A tryptophan, the last residue of its chain, lies just beyond a long helix in which leucines and methionines are interspersed with charged and polar side chains. Together they form the binding site on this target, a transposase of the IS3/IS911 family.

The target sequence is: MAILDHGQKQRTRDVPSSGLTTPDRIQKQIIAILKEQEAGVPVSDLCRKHGVSDASIYKWKARFGGMEVSETKRLRALEDENAKLKRMLADAMLDNVALKDLLGKKW

The starting design, a 74-residue minibinder with two helices, is: SELEREIEENKKNLKFIRKSREEMLKAIEAIEKKGSDEEDKKRVRYLKEKAEHYEKIAKAIESLIKKLEEELNN

Co-folded model of the target and the binder:
Amino acid sequence: MAILDHGQKQRTRDVPSSGLTTPDRIQKQIIAILKEQEAGVPVSDLCRKHGVSDASIYKWKARFGGMEVSETKRLRALEDENAKLKRMLADAMLDNVALKDLLGKKW
Amino acid sequence: SELEREIEENKKNLKFIRKSREEMLKAIEAIEKKGSDEEDKKRVRYLKEKAEHYEKIAKAIESLIKKLEEELNN
């Protein structure tokens, strides 16, 4: 007679989905898993380590993977703004030199 | 750090642009006290336009410094 114990172990109960865990804690755990994947940990190892499916990891990556991307976009926008202002300042400095020469004054 | 270096550079640039604006305002005042012919009126309009532009640049630099300081503290 075959042993039926295997069916009970197929349920993934270690996923934090109960009402006792806050959404922020669940989200932080998901982001941490995604950071491991981005650091080079194979998806198969993450599945084994955390008791989650590869489909869940890809679904989470689509939904939450932008967290680091959104920080990178903000930093890039700040760098672009800084470069624009440096160019505007350089143009203003040239105008100032030309103005002083035209007026025959040294400011 | 690179972020701290950029903050300090922007603070120096802010001081420079505002000092330059102050010098323009002093030049305007001197021209207007002297009594203005038509050429002087053209110079005043040009200086006022540039001073306004410099203040817009100064405000943009101030805003950027605040954003960079927030990034540094996060």

All structures and effects described here come from computation, and are plausible predictions that no experiment has checked. Each variant is made from the current lead, the best design so far, and is compared with it. Edited residues always belong to the binder.

The first variant combines L47T, K67R and E71N in the second helix. L47 rests against target L99 and W107, K67 touches target L78 and pairs with E81, and binder E71 forms a salt bridge with target R74. Predicted affinity is lower, and the starting design remains the current lead. The variant cannot be placed reliably; losing the charge pair with R74 may contribute, but the edits cannot be separated.

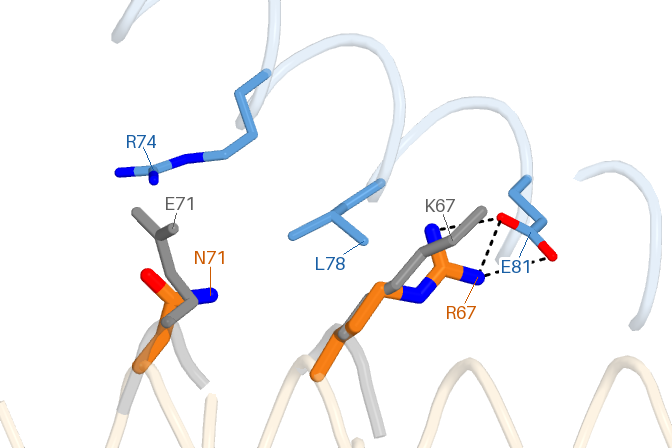
K67R and E71N near target R74, L78 and E81, with old side chains in gray, new ones in orange and target residues in blue. Each close-up shows one of several predicted models, with close polar atoms joined by dashes; the discussion ignores those that don't recur across predictions.

E22A shortens a glutamate in the first helix that has no lasting contact with the target. Predicted affinity is about the same. The alanine also stays clear of the target, which probably explains the indifference, although binder M24 gains a contact with target L99.

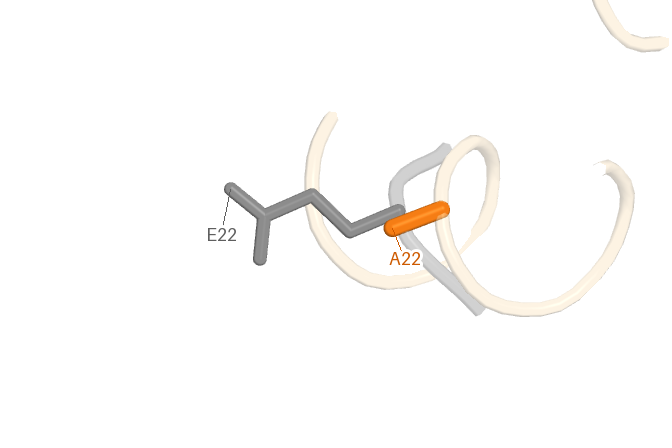
E22A, with no target residue near enough to draw.

L64H replaces a second-helix leucine that lies against target E81, N82 and L85. The calculation shows no real preference, and the edit is not kept. Histidine retains those contacts, reaches target L78, and hydrogen-bonds to E81 and N82. The new bonds may only repay the cost of taking a polar ring out of water.

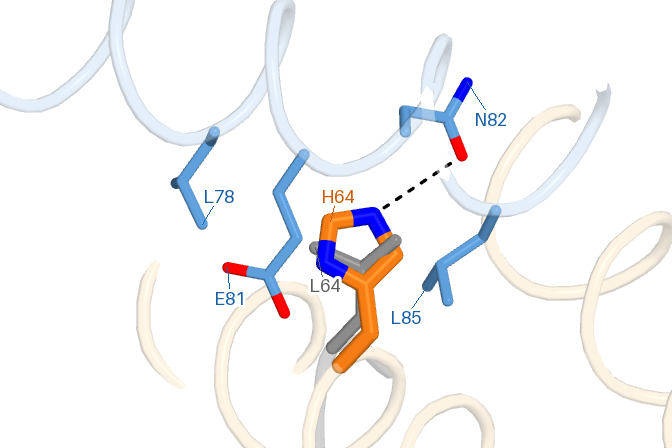
L64H among target L78, E81, N82 and L85.

E6L, N13Y, Y54R and K67D span both helices. E6 bonds to target N82 and K86, N13 touches target L89, Y54 hydrogen-bonds to the backbone of target A92, and K67 pairs with target E81. This set is disfavored by the calculation and yields no dependable structure. Possible causes include the lost polar contacts and an aspartate placed near the negative E81.

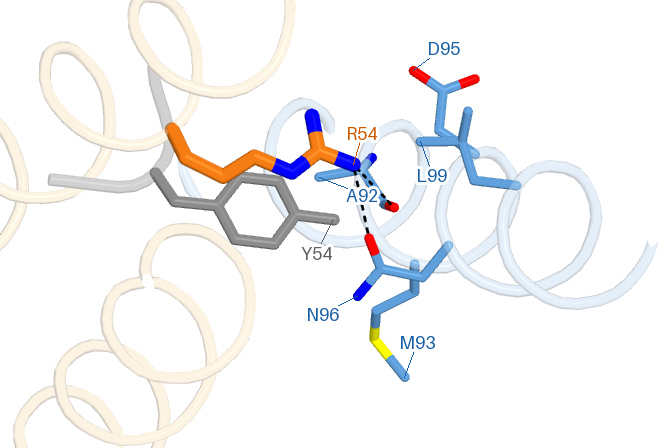
Y54R beside target A92, M93, D95, N96 and L99.

In the next variant, N13L alters the contact with target L89, L64N the contact around target L85, and E71K the partner of target R74. Predicted affinity is far lower. The binding geometry is uncertain, but lysine could repel the arginine, and asparagine offers L85 less nonpolar surface than leucine does.

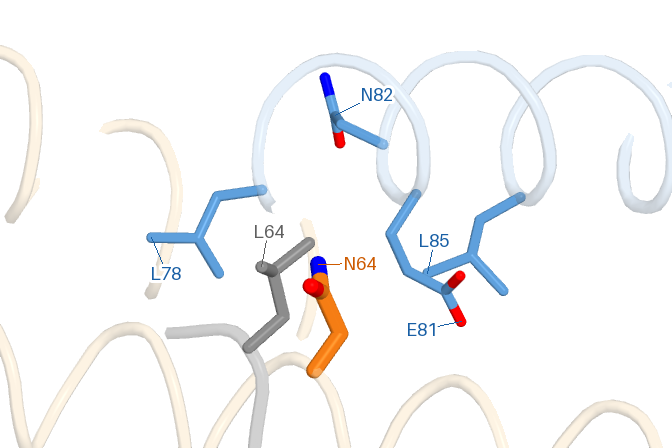
L64N with target L78, E81, N82 and L85.

N13I and I17G change first-helix residues that both touch target L89, while L64I reshapes the leucine beside target E81, N82 and L85. The calculation strongly disfavors the combination and settles on no clear arrangement. Glycine removes a side chain and tends to destabilize helices, which makes it a suspect, though the branched isoleucines may also fit poorly.

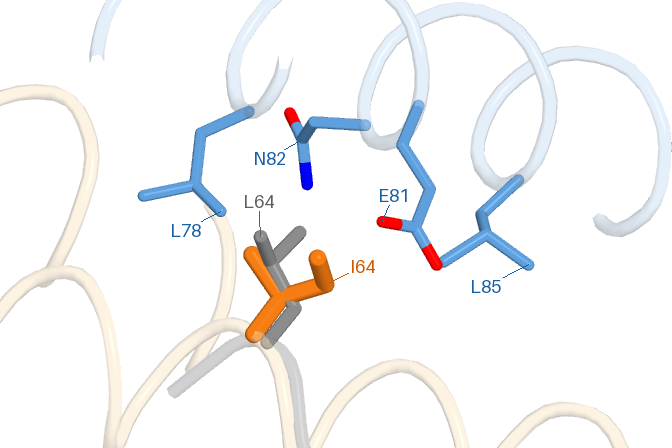
L64I facing target L78, E81, N82 and L85.

Another variant carries N13H, I17F, A27V and K50N. N13 and I17 meet target L89, A27 grazes target W107, and K50 forms a salt bridge with target D95. Predicted affinity is much lower, with no trustworthy model of the complex. Crowding near L89 and removal of the charge opposite D95 are both plausible explanations.

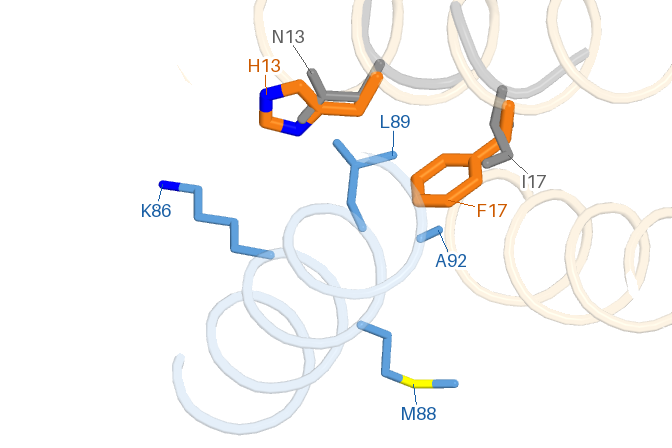
I17F and N13H, laid onto the earlier design's pose, near target K86, M88, L89 and A92.

L64H returns alongside E71F and N74Q. L64 contacts target E81, N82 and L85, binder E71 pairs with target R74, and the terminal N74 has no steady partner. Predicted affinity is higher, and this variant becomes the current lead. H64 again hydrogen-bonds to E81 and N82, F71 lies across target R74, L75 and L78, and Q74 brushes target E71. Binder E6 loses its bonds to target N82 and K86, and binder A60 eases away from L85. Since L64H alone made little difference, the gain probably involves the other edits, perhaps through the phenyl ring covering the target's leucines.

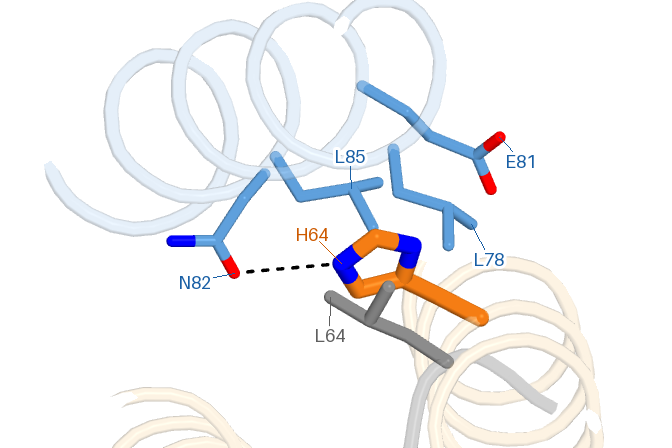
L64H next to target L78, E81, N82 and L85.

On this background come E23I, Y54D, L68M and F71N. E23 pairs with target K100 and touches W107, Y54 meets target A92 and N96, and L68 and F71 share target L78. The variant is heavily disfavored by the calculation, and its position on the target is unresolved. Exchanging aromatic rings for small polar groups may strip away packing, and D54 could repel the nearby target D95.

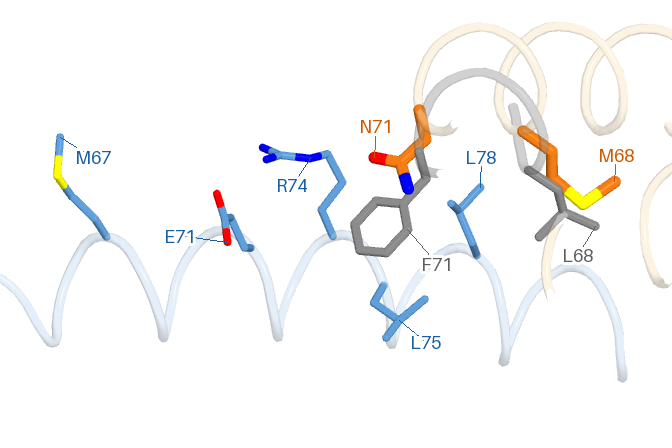
F71N and L68M near target M67, E71, R74, L75 and L78.

E6W, L47F, A60G and L68Y introduce three aromatic residues and a glycine. E6 only skims target N82, as A60 does target E81 and L85; L47 sits on target L99 and L103, and L68 on target L78. Predicted affinity is far lower. No reliable contacts are available to explain this, though the rings may be too bulky and glycine may loosen the second helix.

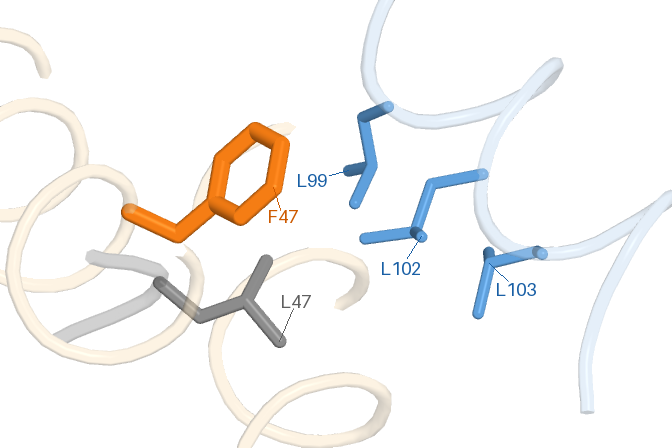
L47F beside target L99, L102 and L103.

The next edits are E9Q, N13S, A30L and Y54A. E9 pairs with target K86, N13 touches target L89, A30 has no regular partner, and Y54 contacts target A92 and N96, bonding to the backbone of A92. Predicted affinity is little changed, and the current lead stands. S13 still meets L89, but Q9 hardly reaches K86, and neither L30 nor A54 engages the target. Elsewhere, binder F16 gains L89 and N96, and binder S20 hydrogen-bonds to N96, which may offset the losses.

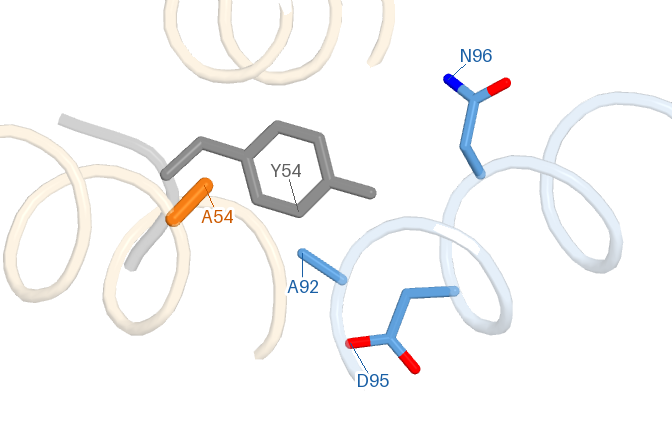
Y54A opposite target A92, D95 and N96.

L47E, I61V, K67Q and Q74K run along the second helix to the tail. L47 contacts target L99 and L103, I61 target L85, and K67 target L78 and E81, while Q74 grazes target E71. The calculation disfavors this variant. V61 keeps L85 and Q67 hydrogen-bonds to target R74, but E47 and K74 have no steady partners, and E81 loses both its salt bridge and its bond to binder H64. A carboxylate that leaves the leucines uncovered is a likely part of the cost.

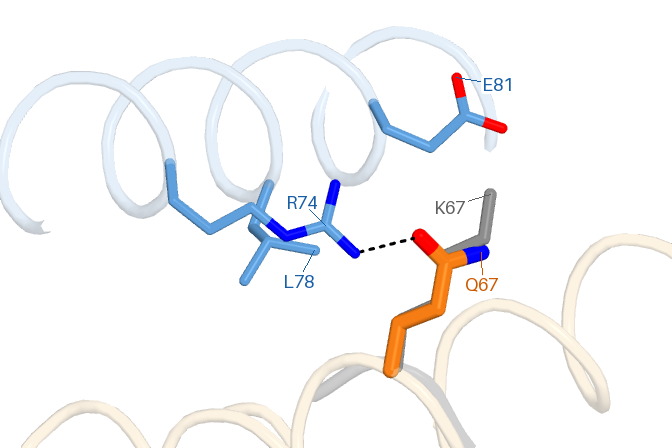
K67Q with target R74, L78 and E81.

E23Q neutralizes the glutamate that pairs with target K100 and leans on target W107. There is no appreciable change in predicted affinity. Glutamine keeps the tryptophan contact without the salt bridge, suggesting that this charge pair contributes little.

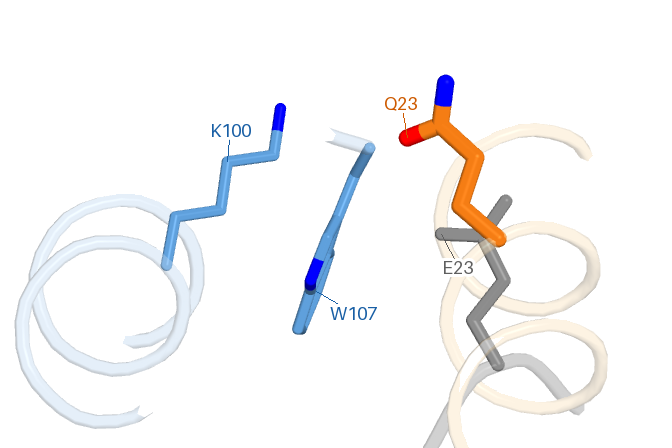
E23Q near target K100 and W107.

Q74R changes the binder's last residue, which lightly touches target E71. The calculation rates it about level with the current lead. Arginine lies against that glutamate and forms a salt bridge with it, but such a pair at a mobile, hydrated chain end is probably worth little.

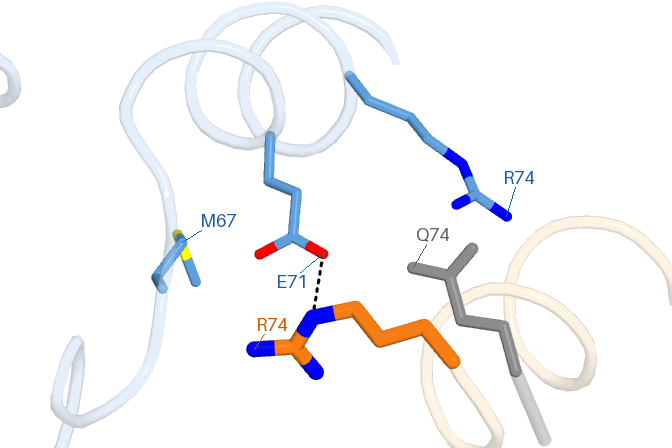
Binder Q74R beside target M67, E71 and R74.

F16Y adds a hydroxyl to the first-helix ring that rests on target M93. Predicted affinity holds roughly steady. Tyrosine makes the same contact, and its hydroxyl appears to find no partner.

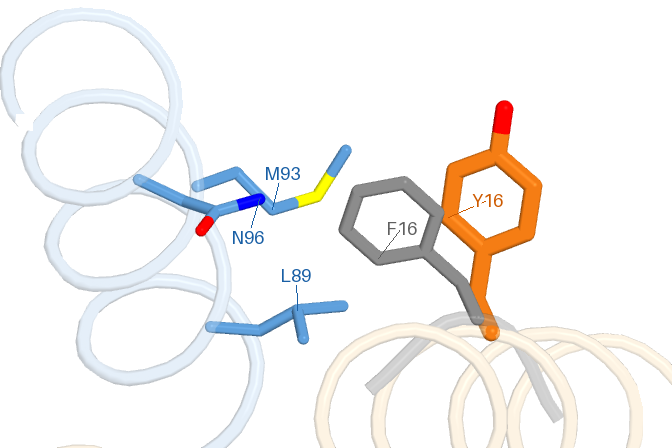
F16Y facing target L89, M93 and N96.

F16W puts a larger ring at the same contact with target M93. The edit is favored by the calculation and joins the current lead. Tryptophan spans target L89, M93 and N96, and binder E6 recovers its bonds to target N82 and K86. Here the gain belongs to a single edit, probably because the indole covers successive turns of the target helix.

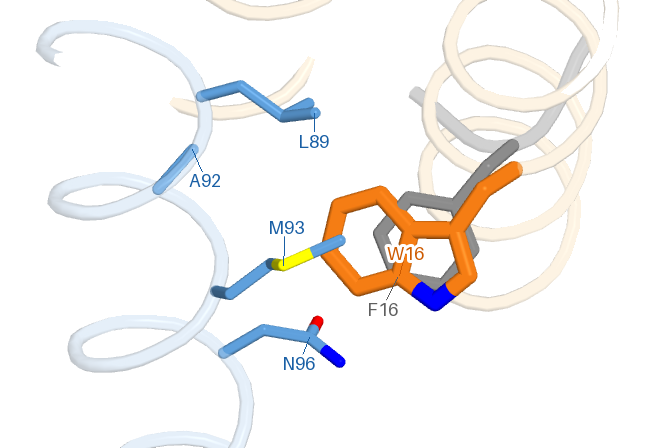
F16W facing target L89, A92, M93 and N96.

K34E, L47T, H53K and Y54F are made together. K34 and H53 have no steady target contacts, L47 touches target L99 and L103, and Y54 rests on target A92 and bonds to its backbone. Predicted affinity is higher, so all four pass into the current lead. K53 forms salt bridges with target D91 and D95, F54 lies against A92 and D95, T47 retains L99, and E34 just reaches target K106. Binder S20, I31 and R43 gain contacts with target N96, K106 and L102, respectively, while binder I17 leaves target L89. Matching lysine to the acidic patch is an attractive explanation, though no variant isolates it.

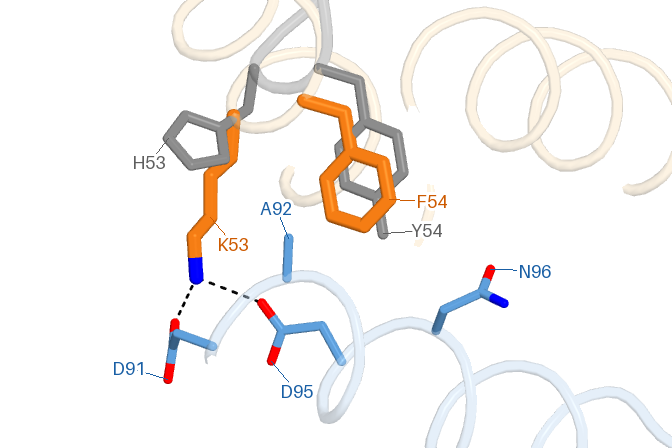
Y54F and H53K near target D91, A92, D95 and N96.

E23K, H64F, K67R and F71E affect both ends of the interface. E23 touches target W107, H64 hydrogen-bonds to target E81 and N82, K67 pairs with E81, and F71 covers target M67, R74, L75 and L78. Predicted affinity is about the same, and the edits are not carried forward. K23 keeps W107, F64 packs without the hydrogen bonds, R67 touches L78 without pairing to E81, and binder E71 restores the salt bridge to R74. That bridge and new packing by binder W16, I17 and A27 may balance what is lost.

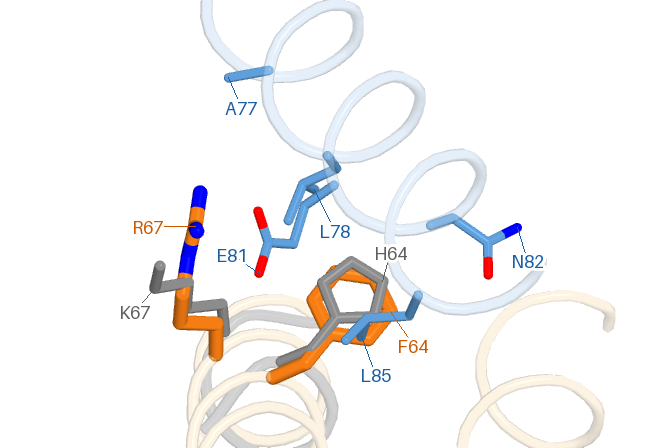
H64F and K67R with target A77, L78, E81, N82 and L85.

The best design overall carries F16W, K34E, L47T, H53K, Y54F, L64H, E71F and N74Q, and its predicted affinity is far higher than that of the starting design.

Its sequence is: SELEREIEENKKNLKWIRKSREEMLKAIEAIEKEGSDEEDKKRVRYTKEKAEKFEKIAKAIESHIKKLEEFLNQ

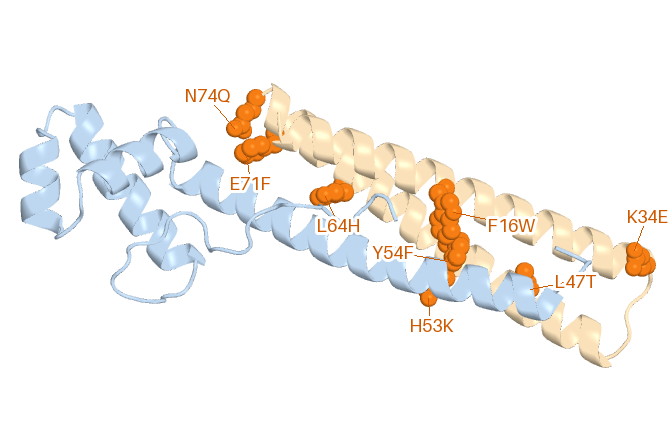
The final complex, with the target in pale blue, the binder in pale orange and side chains that differ from the start as orange spheres.

The predictions favor a binder that covers the nonpolar face of the target helix and complements the charges beside it. The clearest preference is for tryptophan at binder position 16, across target L89, M93 and N96. Nearby, the favored design sets K50 and K53 against the acidic patch of target D91 and D95, F54 on target A92, and S20 within hydrogen-bonding reach of N96. Toward one end, binder I61, H64, L68 and F71 cover the strip of target L75, L78 and L85, with binder K67 opposite target E81. Toward the other, binder M24, R43, Y46 and T47 cover target L99, L102, L103 and W107.

Outside position 16, the gains come from grouped edits and are harder to assign. Position 64 accommodates leucine, histidine or phenylalanine, position 47 leucine or threonine, and position 71 phenylalanine or glutamate, while salt bridges from positions 23 and 74 add little to predicted affinity. The features to avoid, each seen only within disfavored combinations, are glycine inside the helices, asparagine at 50, 64 or 71, an acid facing target L99, and like charges opposite target R74, E81 or D95.